# An antibody Fv at the helical surface of a DUF433 protein

The starting design was an antibody Fv that sat against a largely helical surface of its target, a DUF433 domain-containing protein from a Verrucomicrobiota bacterium.

Target: MQVVEPITHIRRDERGVAWIDDSNTKVIEVAMDHVAYGWNAQEIHAAHPHLSLGAIHAALSYYHDHKVQLDEQMERQLENYRKLRAEAPGQLKRESLEKRLGAK

Starting design: VH: QVQLVQSGAEMKKPGSSVKVSCKASGGSFDKSIIDWVRQAPGQGLEWMGGIAPRYGITKYAEKFQGRLTITADRATNTAYMELSSLRFEDTAIYYCARNNPDFVLIPLMEYWGQGTLVTVSS VL: DIVMTQSPLSLPVTPGEPASISCRSNQSVVNSIGLSRLNWYLQRPGQSPQVLIYFASERQPGVPDRFSGSGSGTDFTLKISRVEAEDVGVYYCMQSGQRPNTFGPGTKVDIK

Predicted structure:
């Protein structure tokens, strides 16, 4: 009989949002680095040095296992980006964009 | 206004090195991606590499691996490329380009410098 | 490396007529969320490149609506519905779906 080892590092809150350890970093933040920049786990680690490589690999594994849900979230953010670009074709402050999208 | 201003033209001999600067103003330099693209006379555009200044993450096209070093100085909002062991075929206009970091999911070479002519001759 | 090709390499045009430029990659340029990482740039004579289209079909703000992009995966098209004199220059497609980023060879659009 084989014993299945659970994948650790990922927890979901009451709203179903996936978080990495107790780090205040969401899985979708790691997924966005991967999607936007094509970064691998070591490159993501350079951008999130508070996360272990094991935690980053777990987040990427979780992303691929829940790809439909997380891609839909990214698509909603992308549509908001397109809308904001059309409304303010000059500078748009990063803080204002993060506030509108609920990012931390 | 987002603006990228590059250092002036360079005349170099084969075997030497050149360092081209790209000073950014407007927008967040730290969170941007700075790419380097060159264009030999009468030829098309060639991506060389890039840097994420905040994190020091660099990427290089394989063709330039070992000869190209891309760096950034966050205090002066300036990216640099240094190409060593110059050859005649490295004669080109070298451009820097930057994304708009406010739109993370649209990682695009949106803003371009004016270009820096590097001429390699004996 | 992903090889990008363009056709035609030279496109003489009469102002007011349509123009169409084809771009093909030898591998898919789709990212992990299903978007084609294919951009179109214009380099006017003596100028730096400027972006026209991103994600194959999305027009950059400020680009006139006579420019349109289409296609997905490996085959892409840039269309200019009515060419104007200011549209003269070299058009490049570029993929950023896989490292390293690669450009097509360019299509020179010029007035007949």

All structures and binding effects here were computed, not measured, and the predictions may be mistaken. Numbering runs sequentially along each chain, without an antibody scheme. Binder residues are marked VH or VL, and unmarked numbered residues belong to the target.

CDR-H3 laid a hydrophobic stretch, VH Phe103 to Pro107, across target residues including Met32, Tyr37, Leu78 and Tyr81. CDR-H2 gathered around Trp39 and Glu43, CDR-L1 reached Val35, Ala36, Lys67 and Asp71, and CDR-L2 faced Arg82 and Arg85. Each variant was made from the running best, initially this design, and compared with it.

## CDR-H2, CDR-L2 and CDR-H3

The first variant, VH I57F, was predicted to bind worse and was set aside. Isoleucine had rested against Trp39, Glu43 and Ala46, whereas phenylalanine reached only Glu43 and Ala46. A branched aliphatic side chain probably fitted beside the tryptophan better than a flat ring.

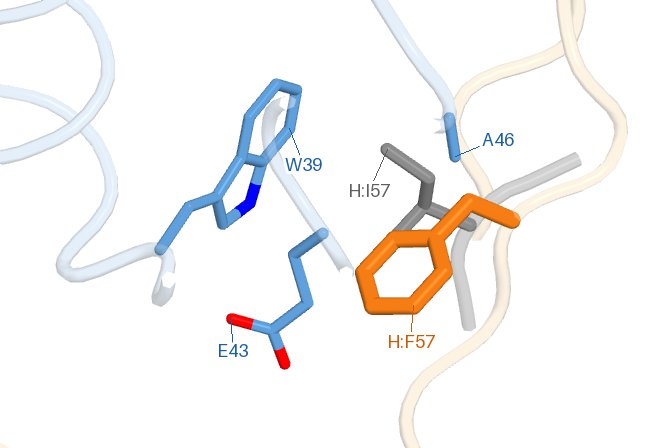
VH I57F beside Trp39, Glu43 and Ala46, with the old side chain gray, the new one orange and target residues blue. Only one of the repeated predictions is pictured each time, with dashes for its possible hydrogen bonds; only those that persist from model to model count as bonds in the text.

VL E58R came out far behind in the prediction and was dropped. Glutamate had lain against Arg82 and formed a salt bridge with it. The variant could not be placed reliably on the target, so its contacts were unknown, but repulsion between the arginines was a plausible cause.

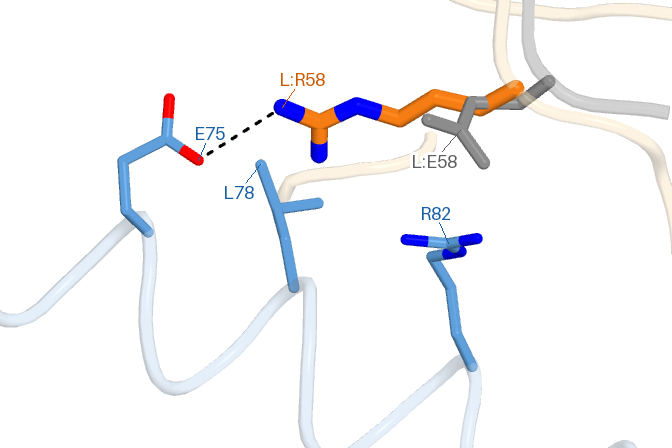
VL E58R with target Glu75, Leu78 and Arg82.

The replacement VH D102E was predicted to strengthen binding and entered the running best. Aspartate had leaned on Arg94, while the longer glutamate only grazed Tyr81. Elsewhere, VH Val104 gained a backbone hydrogen bond to Tyr81, and VL Phe55 left Leu78. Since the charge was unchanged, the benefit may have come indirectly, from how the loop settled.

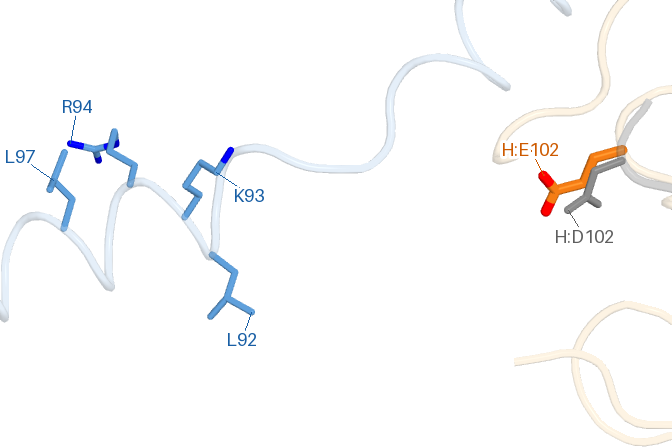
VH D102E with target Leu92, Lys93, Arg94 and Leu97.

With VH N99F, the Fv was predicted to bind much worse, so asparagine stayed. It had made only glancing contact with Tyr37, and the variant gave no dependable pose to compare. The bulky ring may have lacked room at the base of CDR-H3.

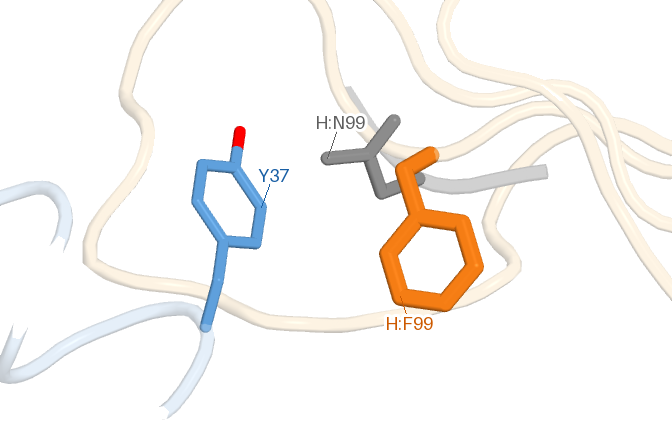
VH N99F near target Tyr37.

## CDR-L2 and the target's arginines

VL E58H came out behind in the prediction and was not kept. Histidine still lay against Arg82, but a hydrogen bond replaced the salt bridge. VL Leu35 and VL Phe55 picked up Leu78, while CDR-H3 lost contacts with Met32, Gln77 and Tyr81. Together with the arginine variant, this suggested that negative charge mattered here.

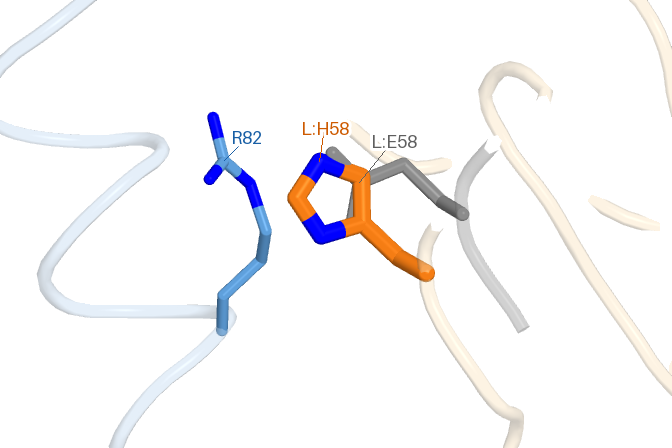
VL E58H beside target Arg82.

VL Q60M was predicted to weaken binding greatly and was discarded. Glutamine had hydrogen-bonded to Arg85, but methionine, similar in size and lacking the amide, found no lasting partner. Although VL Tyr54 and VL Phe55 gained packing, CDR-H3 lost contacts with Tyr81 and Ala36. The position appeared to need a good hydrogen-bond acceptor.

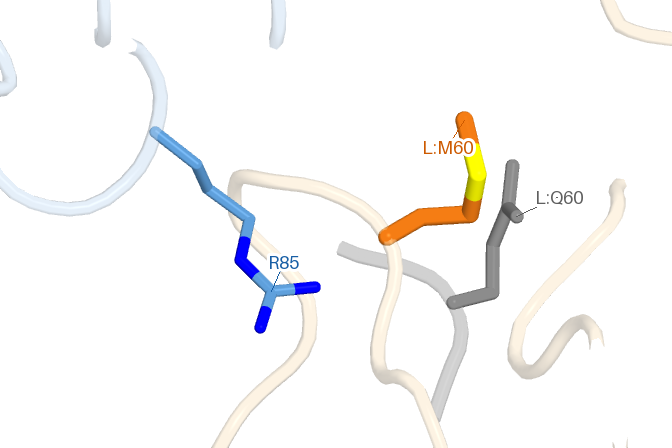
VL Q60M beside target Arg85.

## The loops around Val35 and Tyr37

The prediction put VH V104P behind the running best, and valine remained. Valine had touched Met32 and Tyr37 and made a backbone hydrogen bond to Tyr81. Proline made a backbone bond to Tyr37 instead, the Fv shifted, and VH Leu105 lost Met74, Gln77 and Leu78. Proline restricts the backbone and has no amide hydrogen, either of which could have disturbed the loop.

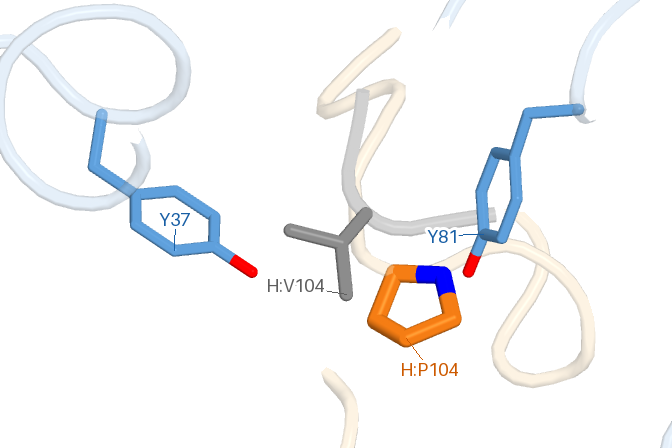
VH V104P with target Tyr37 and Tyr81, the earlier binder superimposed on the variant's pose.

VL R99Y came out ahead in the prediction and was carried forward alongside VH D102E. Arginine had formed a salt bridge with Glu43 and a hydrogen bond to the Gly38 backbone. Tyrosine bonded to the Tyr37 backbone instead, and VL Glu58 lost its packing against Arg82. These contacts did not readily explain the gain, but the salt bridge to Glu43 was evidently dispensable at this position.

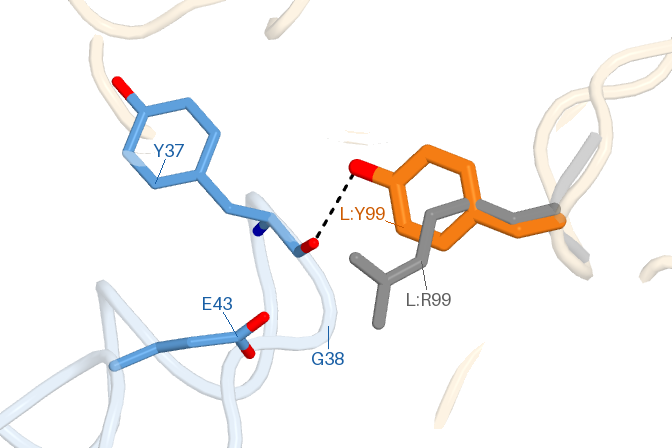
VL R99Y with target Tyr37, Gly38 and Glu43.

The variant VL S32L was predicted to bind better and became the running best. Serine had offered only a backbone hydrogen bond to Lys67. Leucine preserved it and added packing against His34 and Val35, while VL Glu58 settled back against Arg82. The larger, nonpolar side chain probably covered surface that serine had left exposed.

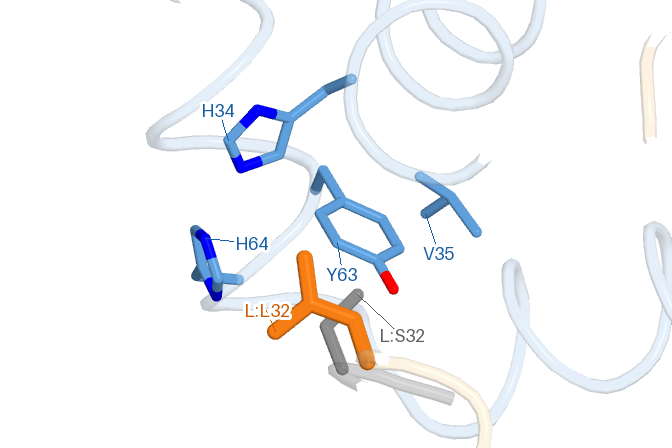
VL S32L with target His34, Val35, Tyr63 and His64.

Tried on this updated design, VH V104P was again predicted to weaken binding and was rejected. Proline touched Tyr81 and made a backbone bond to Tyr37, but gave up valine's packing on Met32 and Tyr37 and its bond to Tyr81. The Fv moved, and VH Leu105 again left Met74, Gln77 and Leu78. New contacts elsewhere, including VL packing on Arg82, apparently did not compensate.

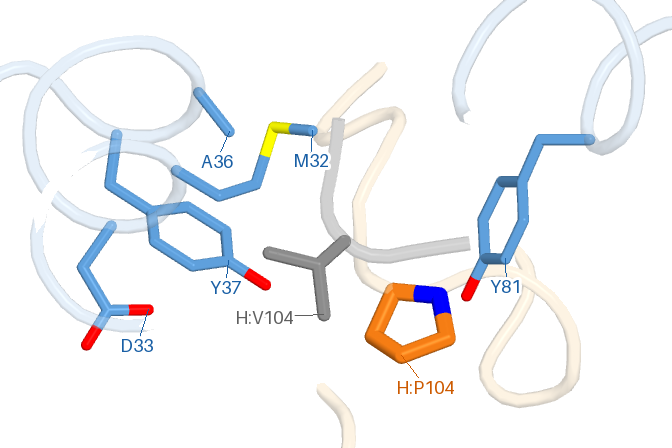
VH V104P with target Met32, Asp33, Ala36, Tyr37 and Tyr81.

VL Q98E came out about level in the prediction, leaving the running best unchanged. Neither glutamine nor glutamate made a persistent contact with the target, which probably explained why the added charge mattered so little.

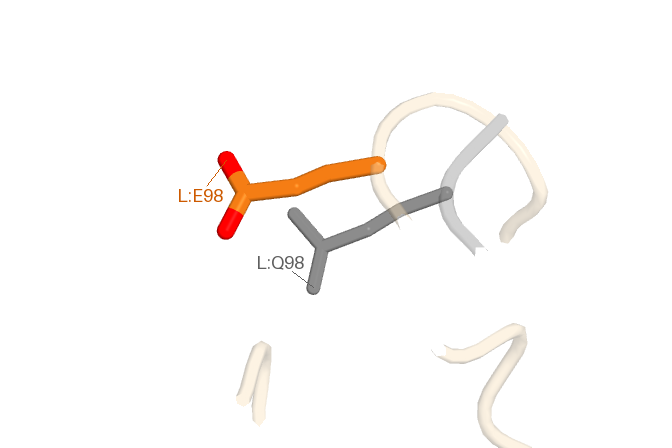
VL Q98E, with no target residue near enough to draw.

## The CDR-H2 and CDR-L1 patches

VH I57H was predicted to bind far worse and was not adopted. Histidine retained isoleucine's contacts with Trp39, Glu43 and Ala46 and added a hydrogen bond to the Glu43 backbone. Farther away, VH Val104 lost its bond to Tyr81, VH Leu105 its contact with Gln77, and VL Tyr54 its bond to Arg85. As with phenylalanine, a ring seemed less suitable here than isoleucine.

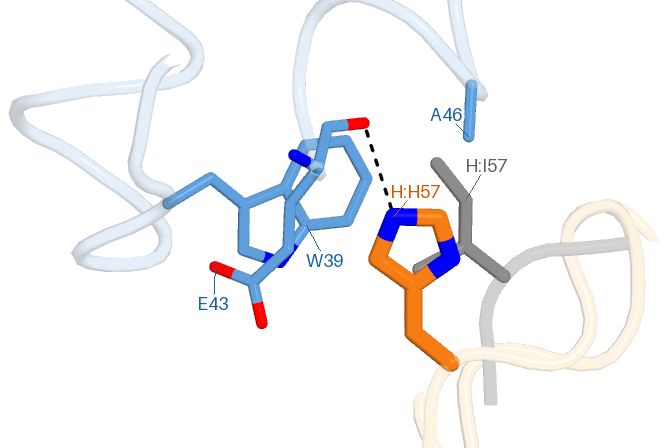
VH I57H with target Trp39, Glu43 and Ala46.

VL L32K fell behind in the prediction, so leucine was retained. Lysine had the same packing against His34 and Val35 and the same backbone bond to Lys67, so contacts alone did not explain the loss. Leucine's advantage over both serine and lysine suggested a preference for a nonpolar side chain.

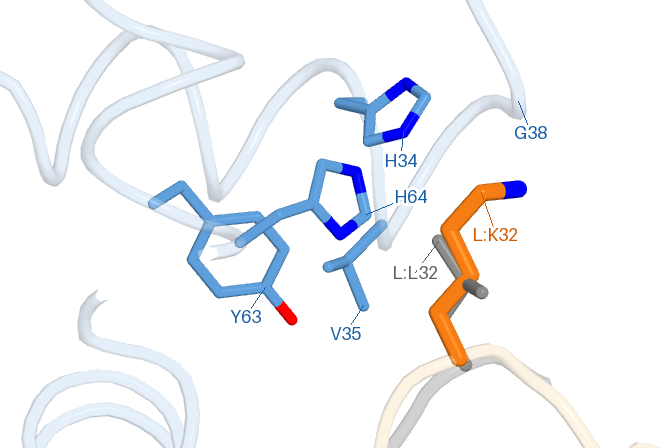
VL L32K with target His34, Val35, Gly38, Tyr63 and His64.

The replacement VH Y55W was predicted to weaken binding sharply and was dropped. Tryptophan met Trp39, Ala46 and Ala47 just as tyrosine had, but the Fv changed position. Despite some new contacts, VH Val104 lost its packing on Met32 and Tyr37, and VH Leu105 lost Met74. Accommodating the larger ring may have displaced CDR-H3.

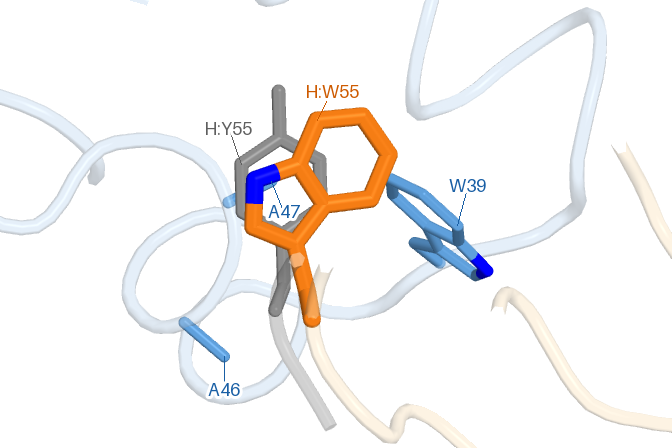
VH Y55W with target Trp39, Ala46 and Ala47.

## Around Arg85

With VL Q60E, predicted binding was about the same, and glutamine stayed. The hydrogen bond to Arg85 became a salt bridge, perhaps with the extra attraction offset by the cost of stripping water from a charge. Both residues offered arginine a side-chain oxygen, which methionine could not.

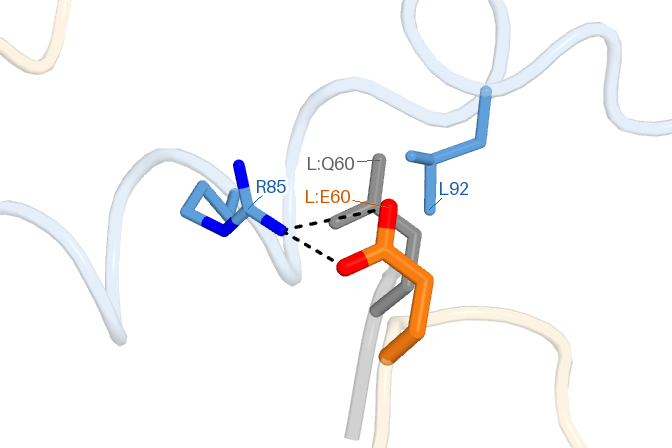
VL Q60E with target Arg85 and Leu92.

VH E110L came out far behind in the prediction and was discarded. Glutamate had formed a salt bridge with Arg85, whereas leucine held no stable contact. The pose changed, separating VH Phe103 from Arg85 and VH Leu105 from Gln77, and breaking the bond from VH Val104 to Tyr81. The salt bridge probably helped anchor the whole loop.

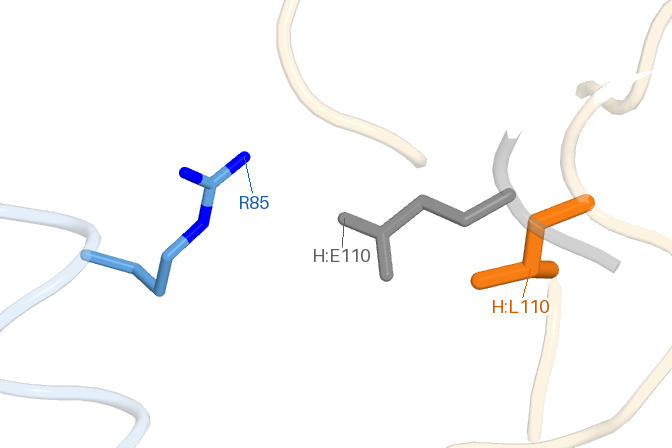
VH E110L beside target Arg85.

## The whole interface

The best design overall combined VH D102E, VL R99Y and VL S32L. It was predicted to bind far better than the starting design, and its interface was modelled with confidence.

Final design: VH: QVQLVQSGAEMKKPGSSVKVSCKASGGSFDKSIIDWVRQAPGQGLEWMGGIAPRYGITKYAEKFQGRLTITADRATNTAYMELSSLRFEDTAIYYCARNNPEFVLIPLMEYWGQGTLVTVSS VL: DIVMTQSPLSLPVTPGEPASISCRSNQSVVNLIGLSRLNWYLQRPGQSPQVLIYFASERQPGVPDRFSGSGSGTDFTLKISRVEAEDVGVYYCMQSGQYPNTFGPGTKVDIK

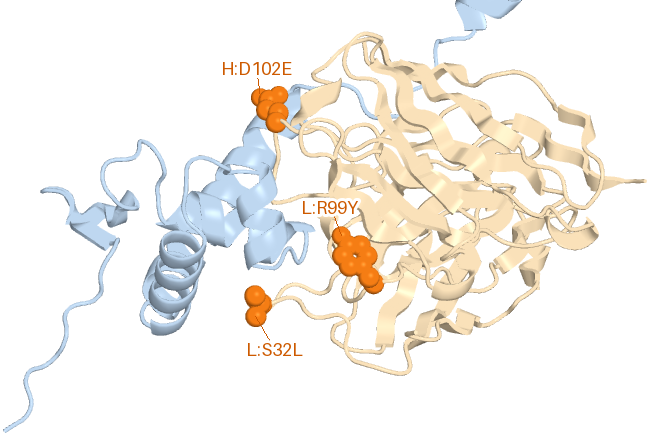
The final complex, with the target pale blue, the binder pale orange and side chains that differ from the start as orange spheres.

The predictions favored a hydrophobic CDR-H3 centre, with VH Val104 on Met32 and Tyr37 and VH Leu105 along the helix from Met74 to Tyr81. Nearby, they preferred glutamate to aspartate at VH 102. On the flanks, they favored VH Tyr55 and the aliphatic VH Ile57 against Trp39, nonpolar VL Leu32 against His34 and Val35, and VL Tyr99 at the Tyr37 backbone. The target's arginines called for oxygen-bearing partners: VL Glu58 for Arg82, and VH Glu110 with either glutamine or glutamate at VL 60 for Arg85.

The predictions disfavored nonpolar replacements for those Arg85 partners, loss of the negative charge at VL 58, lysine at VL 32, proline at VH 104, aromatic rings at VH 57, phenylalanine at VH 99 and a larger ring at VH 55. Keeping or adding local contacts was not enough when CDR-H3 lost some of its own.